Reading the interface of a minibinder against a HigA antidote protein

A tryptophan on one of the target's helices is the most distinctive residue of this site, with a second tryptophan, other nonpolar side chains, several glutamates and a short Gly-Val-Ser loop around it. The target is a HigA-family addiction module antidote protein from an unclassified Novosphingobium (possibly just one domain of it), and the binder is a three-helix protein of 63 residues. Every structure and binding effect here comes from computation, not measurement.

Target sequence: MPVSGRRREPMIEPEISLALHPGDWFRTAIVEPYGVDLIELAHHLGFTREHLTALLHGVRPLDHVSAVRLEEAFGVSSEWLLRMQESFDLAQAGQRG

Starting binder: EDLYDAMNRLAALAVEAKRSGDSEAFFYFLRELNRTQFELYERNGDLEKAKKIAEFAKKFQNQ

This is the structural model for those sequences.
């Protein structure tokens, strides 16, 4: 068990800075700079405002349907967003050891 | 060379530029990201998606 006792070490901070959540990226790069209407976005994605907020702050995962809907509305590659979600999930899973 | 890896790096650079208050770098990296997505769609033969991303970039980059 040589490294199991280190899973709460701050080594997570470098992984978090390198692994972007696709919702957080979308908020930072699209919603905030272009003033995307959150009510309309929530309706388009089929989310409540609370679920949208959780997605945009990286609290819940971006699912396949939502990625496709974002691609339809904004042209952002849905496959790329889903790959980013997978990378984020792997980085979070690594902190358990 | 994987275009998805390039897009991941450009996205990270854009976020860092925005957090630093460097609006020129932020929009530069966003334009490069859109250009890379356009290249991805064109190489995959997704001409409708390539047109969509180009129209998005034109509308927002010409503000």
């Amino acid at each position: 068990m040589p490294v199991s006792g280190r899973r709460r070490e701050p080594m997570i901070e470098p992984e978090i800075s390198l692994a972007l959540h696709p919702g957080d990226w979308f908020r930072t790069a699209i919603v905030e700079p272009y003033g995307v209407d959150l009510i309309e976005l929530a309706h388009h994605l089929g989310f409540t405002r609370e679920h949208l907020t959780a997605l945009l702050h990286g609290v819940r995962p971006l699912d396949h349907v939502s990625a496709v809907r974002l691609e339809e509305a904004f042209g952002v590659s849905s496959e790329w967003l889903l790959r980013m979600q997978e990378s984020f999930d792997l980085a979070q899973a690594g902190q358990r050891g | 060379e994987d275009l998805y890896d390039a897009m991941n790096r450009l996205a990270a650079l854009a976020v860092e530029a925005k957090r630093s208050g460097d609006s020129e770098a932020f929009f530069y990296f966003l334009r490069e990201l859109n250009r890379t997505q356009f290249e991805l769609y064109e190489r995959n033969g997704d001409l409708e998606k390539a047109k969509k991303i180009a129209e998005f970039a034109k509308k927002f980059q010409n503000q």

That tryptophan is the target's Trp80. At the start, binder Tyr4, Met7, Ala11 and Leu33 surround it, and binder Asn8 hydrogen-bonds to it. The binder's helix 2 also reaches the target loop at Gly75 to Ser77, while helix 3 runs past target Glu71, Phe74, Ile30 and Tyr34. Each variant is built on the baseline, meaning the best design so far, and compared with it. All swaps are in the binder.

1. Glu16→Gln + Tyr41→His comes out ahead in the prediction and becomes the baseline. On helix 2, Tyr41 hydrogen-bonds to target Glu71 and the backbone of Gly75 and Ser77. The shorter histidine keeps the Gly75 bond and still rests against Ser77, but drops the other bonds, and binder Phe26 loses touch with target Ala29. On helix 1, Glu16 has no steady partner, while Gln16 just grazes target Glu13. Removing a negative charge near that glutamate may help, but the contacts don't explain the gain, and neither swap is tested alone.

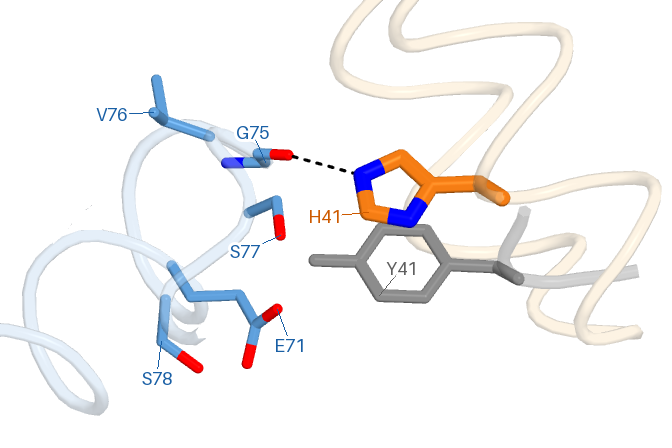
Tyr41→His beside target Glu71 and Gly75 to Ser78, with the old side chain in gray, the new one in orange and the target's residues in blue. Throughout, dashed lines are the polar contacts of just the one model drawn; the text goes by what most predictions agree on, which may be fewer bonds.

2. Leu33→Asp + His41→Gly is computed to be strongly unfavorable, so the baseline stays. No reliable complex is modelled, which leaves only the old contacts to reason from. Binder Leu33 lies against target Trp25 and Trp80, where a carboxylate would probably give up water with little in return. Glycine removes the side chain that holds the target loop and tends to loosen a helix. Either could be responsible.

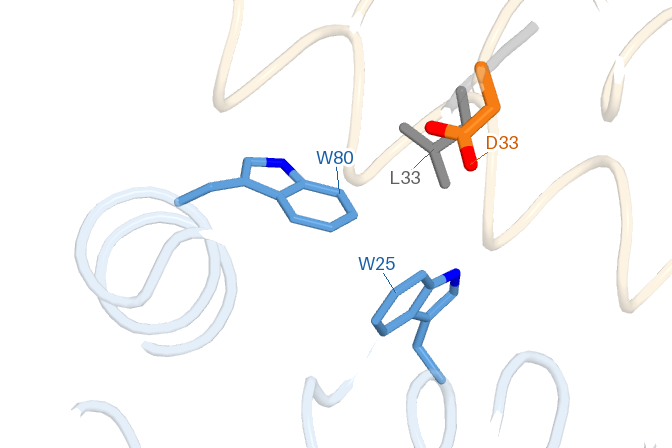
Leu33→Asp by target Trp25 and Trp80, with the variant laid onto the earlier design's pose.

3. Tyr4→Arg is a poorer predicted binder and is dropped. Tyr4, early in helix 1, hydrogen-bonds to target Glu79 and lies along Glu79, Trp80 and Arg83. Arginine forms a salt bridge to Glu79, but loses the Trp80 contact and brings its positive charge close to Arg83. The neutral ring seems better suited to a patch carrying both charges.

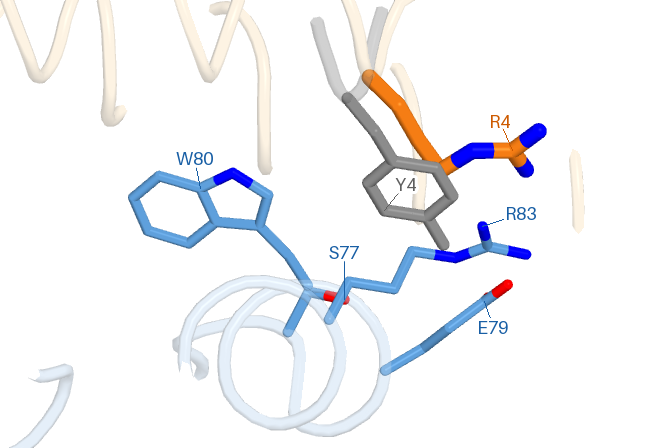
Tyr4→Arg with target Ser77, Glu79, Trp80 and Arg83.

4. Arg9→Lys is predicted to be tolerated, with no real change, and the baseline keeps arginine. Neither side chain at this helix 1 position contacts the target steadily. The swap also preserves the charge, so there is probably little for the interface to notice.

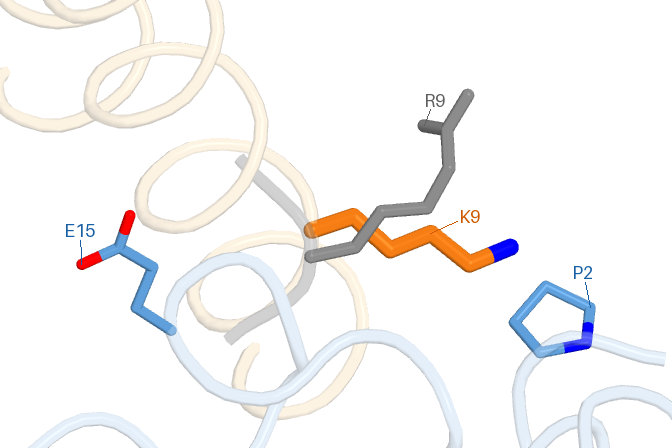
Arg9→Lys with target Pro2 and Glu15.

5. Glu1→Asp + Ala11→Phe + Phe60→Lys is predicted to destabilize the complex severely and is discarded. The variant cannot be placed with confidence. In the baseline, the binder's N-terminal Glu1 pairs with target Arg83, Ala11 on helix 1 nestles against Trp25 and Trp80, and Phe60 on helix 3 meets Tyr34. A phenyl ring may not fit where a methyl group sits, but shortening the acid or trading an aromatic contact for a charge could also contribute.

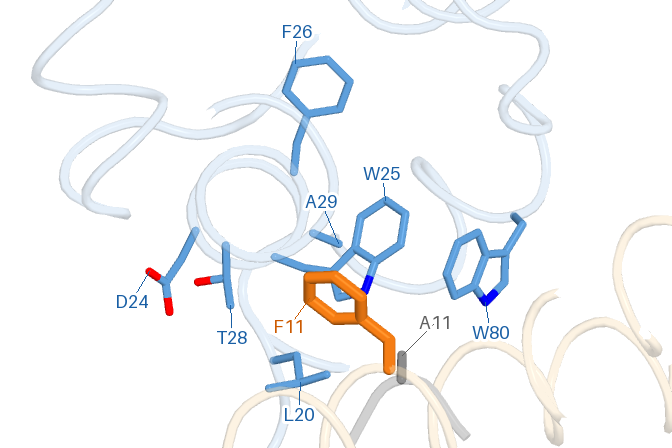
Ala11→Phe among target Leu20, Trp25, Trp80 and their neighbors, with the variant laid onto the earlier design's pose.

6. Lys49→Ala is predicted to be advantageous and is carried forward. Lys49, on helix 3, forms a salt bridge with target Glu71. Alanine still touches Glu71 but cannot pair with it, and binder Asp46 now sits near that same negative charge. These contacts don't account for an improvement. Possibly alanine's preference for helices outweighs the salt bridge, since exposed ion pairs are often worth little.

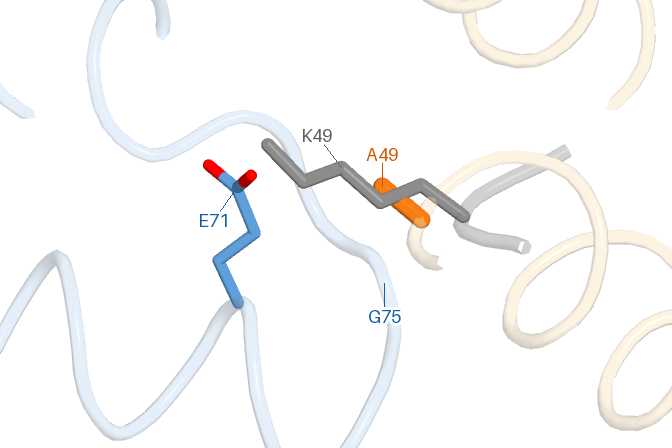
Lys49→Ala next to target Glu71 and Gly75.

7. Ala11→Ile + Lys18→Tyr falls far behind in the prediction and is not kept. No convincing binding mode emerges. Isoleucine is branched close to the backbone and may crowd target Trp25 and Trp80, which alanine already reaches. Further along helix 1, tyrosine replaces a lysine that leans on target Thr28 and forms a salt bridge with Glu32. The two effects cannot be separated.

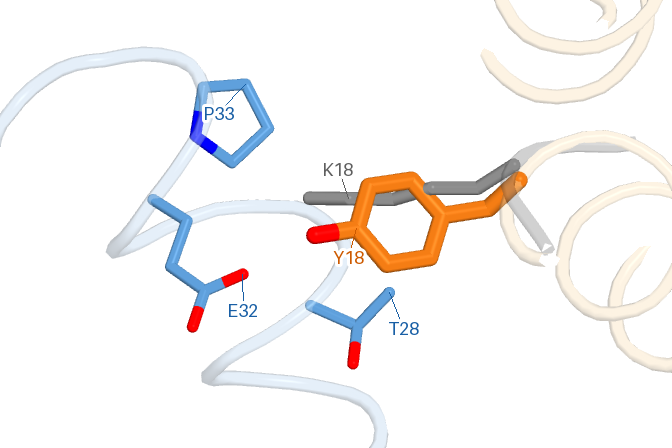
Lys18→Tyr near target Thr28, Glu32 and Pro33, with the variant laid onto the earlier design's pose.

8. Ala11→Pro, on its own, is predicted to be highly damaging, and alanine stays. The modelled complex becomes too uncertain to read. Proline lacks the backbone NH that a helix needs, so it probably distorts helix 1 just where it crosses target Trp25 and Trp80. That may say more about the binder's backbone than about the room for a side chain.

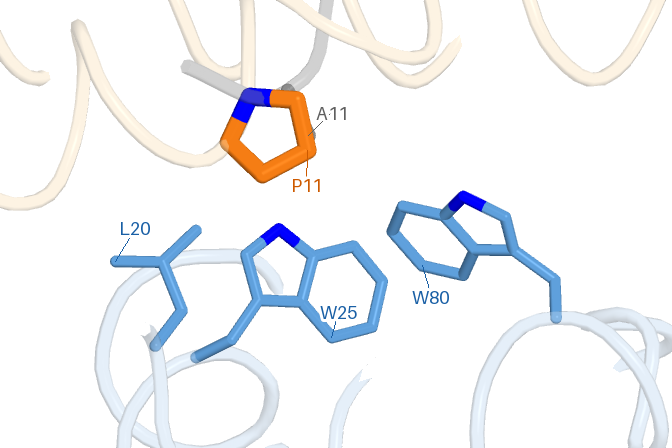
Ala11→Pro with target Leu20, Trp25 and Trp80.

9. Asn8→Glu + Phe26→Leu + His41→Tyr is a much poorer predicted binder, leaving the baseline unchanged. There is no dependable arrangement to inspect. The swaps replace the binder's hydrogen-bond partner for target Trp80, its helix 2 ring against Pro33, and its histidine at Gly75 and Ser77. Tyr41 fits well enough in the starting complex, so suspicion falls more on the longer reach of Glu8, the loss of the Phe26 ring, or the combination.

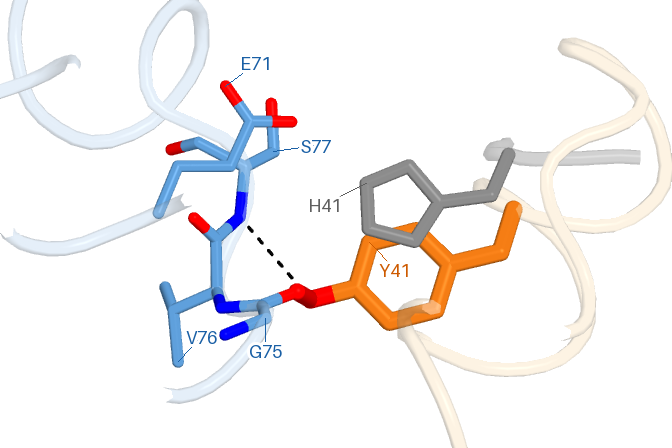
His41→Tyr alongside target Glu71, Gly75, Val76 and Ser77.

10. Phe27→Asn + Leu40→Ala + Phe56→Arg is computed to be unfavorable and is set aside. On helix 2, Phe27 touches target Pro33 and Leu40 skims Ser77, and neither replacement keeps a steady contact. On helix 3, Phe56 lies against target Ile30, Tyr34 and Phe74. Arginine still reaches Ile30 and Tyr34, and makes hydrogen bonds with Tyr34 and the Phe74 backbone. Binder Val15 and His41 pick up contacts, while Gln37 loses target Val76. The new bonds apparently don't repay the loss of nonpolar side chains.

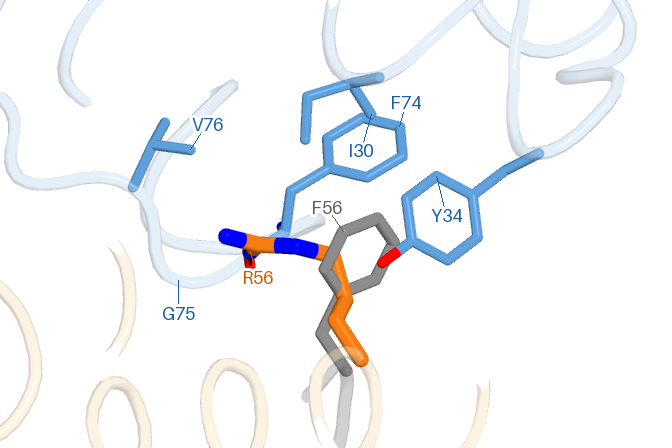
Phe56→Arg among target Ile30, Tyr34, Phe74, Gly75 and Val76.

11. Leu30→Thr + Lys52→His comes out behind in the prediction, so the baseline holds. Leu30, on helix 2, touches target Ala29, and the smaller, more polar threonine does not. Lys52, on helix 3, stretches along target Ala73, Phe74 and Gly75, whereas histidine misses Ala73. Binder Val15 gains contact with target Trp25 and Thr28, but the shorter reach at one or both swapped positions plausibly costs more.

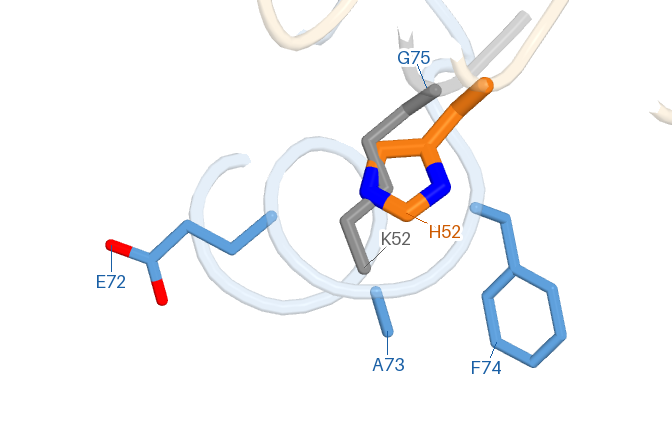
Lys52→His beside target Glu72, Ala73, Phe74 and Gly75.

12. Met7→Glu + Gln16→Met + Phe56→Glu is computed to be very unfavorable and goes no further. The binder finds no well-defined position. Its Gln16 has no steady partner to lose, but Met7 lies on target Trp80 and Phe56 on Ile30, Tyr34 and Phe74. Putting carboxylates against those largely nonpolar patches is the likely problem, though neither is tested separately.

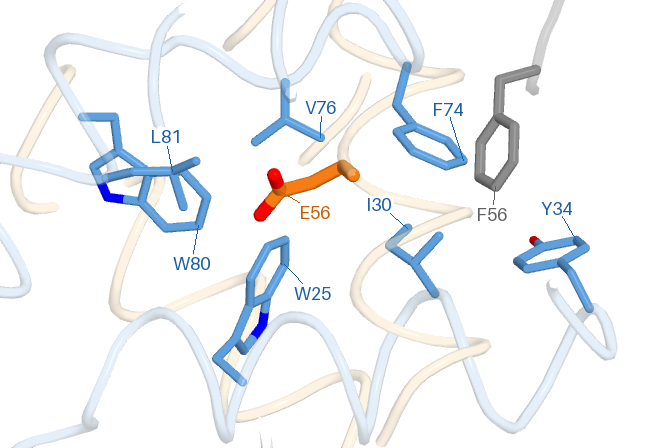
Phe56→Glu near target Ile30, Tyr34, Phe74 and surrounding residues, with the variant laid onto the earlier design's pose.

13. Asn8→Asp + Ala12→Asn + Phe56→Leu is predicted to stabilize the complex and becomes the baseline. Binder Asp8, the same length as asparagine, keeps the hydrogen bond to target Trp80. One helical turn away, Ala12 only brushes target Leu18 and Leu20, whereas Asn12 hydrogen-bonds to the Leu18 backbone and settles against Leu20. Binder Leu56 stays nonpolar but meets Ile30, Tyr34 and Phe74 only lightly. The new Asn12 contacts are an appealing explanation, although no swap here can claim the credit alone.

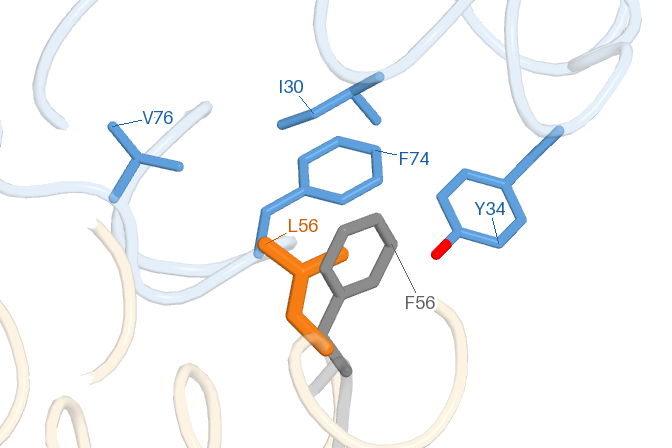
Phe56→Leu with target Ile30, Tyr34, Phe74 and Val76.

14. Asp8→Tyr + Ala11→Lys + Leu40→Ser is predicted to be severely damaging and is rejected. The binder is modelled in a different position, where none of the new side chains steadily touches the target. Gone are the Asp8 bond to target Trp80, the fit of Ala11 against Trp25 and Trp80, and the faint contact of Leu40 with Ser77. The larger residues on helix 1 may keep that face from seating on the tryptophans.

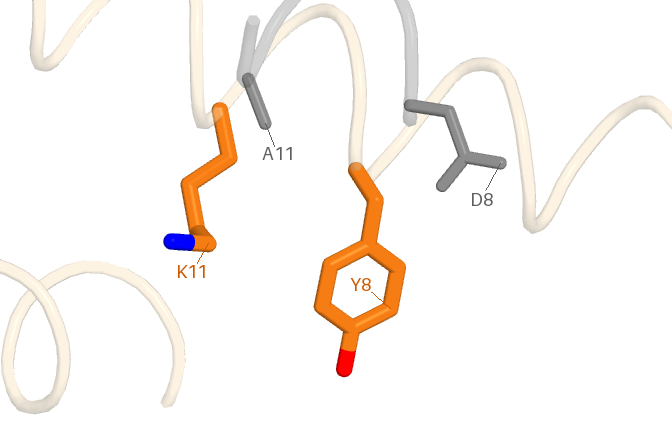
Ala11→Lys and Asp8→Tyr, with the old binder laid onto the new pose and no target residue close enough to draw.

15. Leu40→Asn + Lys52→Met + Lys59→Trp lands far behind in the prediction and is not adopted. No trustworthy complex results, yet the old contacts are all marginal: binder Leu40 with target Ser77, Lys52 with Glu72 to Gly75, and Lys59 with Tyr34. They don't explain so large a drop. The swaps may disturb the binder's own fold, or the tryptophan may be too bulky at the edge of the site.

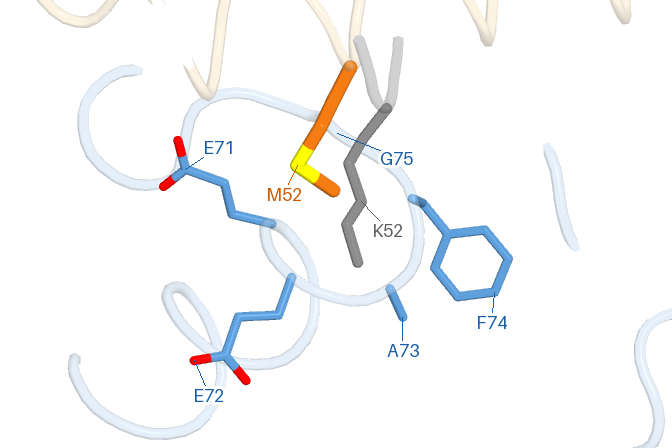
Lys52→Met beside target Glu71 to Gly75.

16. Lys18→Arg + Phe60→Leu is predicted to be tolerated, about level with the baseline, and is not carried forward. Binder Arg18 keeps the contact with target Thr28 and adds a salt bridge to Glu32, which lysine does not make in this baseline. Binder Leu60 meets target Tyr34 as phenylalanine does. Both positions seem to accept similar chemistry, although a small gain and a small loss could be cancelling.

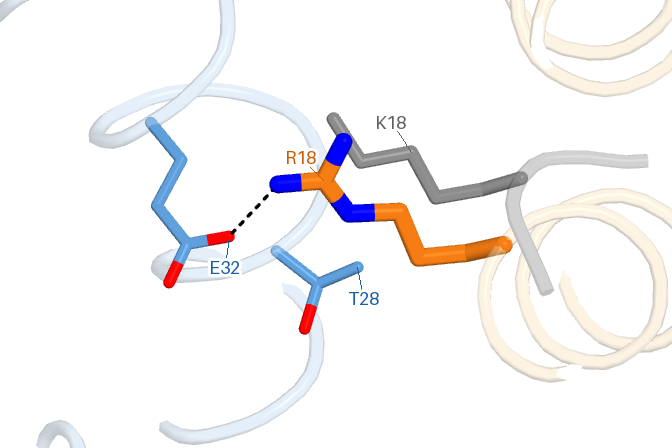
Lys18→Arg with target Thr28 and Glu32.

17. Ala11→Ser + Lys18→Glu is predicted to destabilize the complex greatly, and the baseline stands. The placement on the target is again unreliable. Serine is small, so crowding is a weak explanation, but it would put a hydroxyl against target Trp25 and Trp80 and favors helices less than alanine. Glu18 replaces the lysine on target Thr28 and could be repelled by Glu32. Either or both may matter.

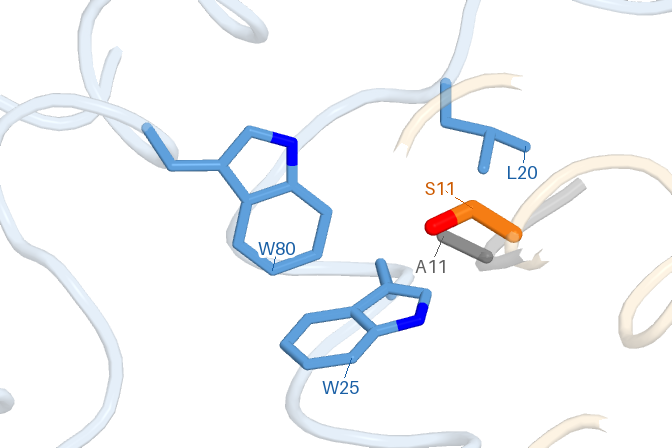
Ala11→Ser by target Leu20, Trp25 and Trp80, with the variant laid onto the earlier design's pose.

The best design overall is variant 13, which carries Asn8→Asp + Ala12→Asn + Glu16→Gln + Tyr41→His + Lys49→Ala + Phe56→Leu. It is a far better predicted binder than the start, and its interface is modelled with confidence.

Final binder: EDLYDAMDRLANLAVQAKRSGDSEAFFYFLRELNRTQFELHERNGDLEAAKKIAELAKKFQNQ

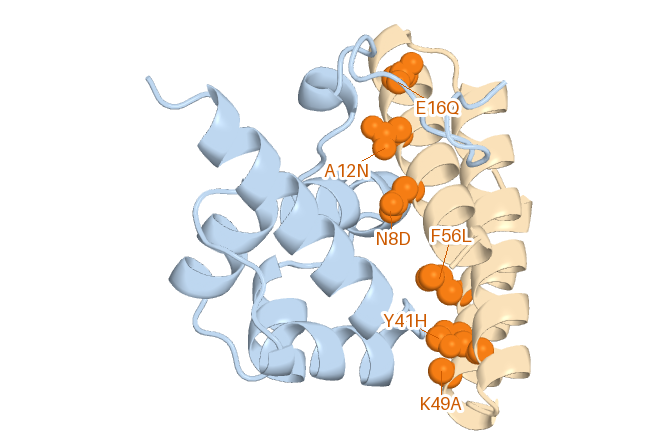
The whole final complex, with the target in pale blue, the binder in pale orange and the side chains that differ from the start as orange spheres.

The predictions favor a binder that covers target Trp80 and Trp25 with neutral side chains: tyrosine at 4, methionine at 7, alanine at 11 and leucine at 33. Every variant that replaces Ala11 fares far worse, though only proline is tested alone. Around that core, they favor short polar residues, with Asp or Asn at binder position 8 for Trp80, Asn12 for the target's Leu18 backbone, and Gln37 and His41 for the backbone of its Gly75 to Ser77 loop.

Further out, the favored design keeps binder Phe26 and Leu30 against the target's Thr28 to Pro33 stretch, with nonpolar residues at 56 and 60 facing the Tyr34 patch, where leucine appears sufficient. Binder position 18 accepts Lys or Arg, and 49 does better as Ala than Lys. The predictions argue against proline in the middle of helix 1, arginine at position 4 beside target Arg83 and, less directly, new charges or extra bulk against the nonpolar core. They also give no reason to chase salt bridges, since the variants that add one do not come out ahead and one that gives up the bridge to Glu71 does.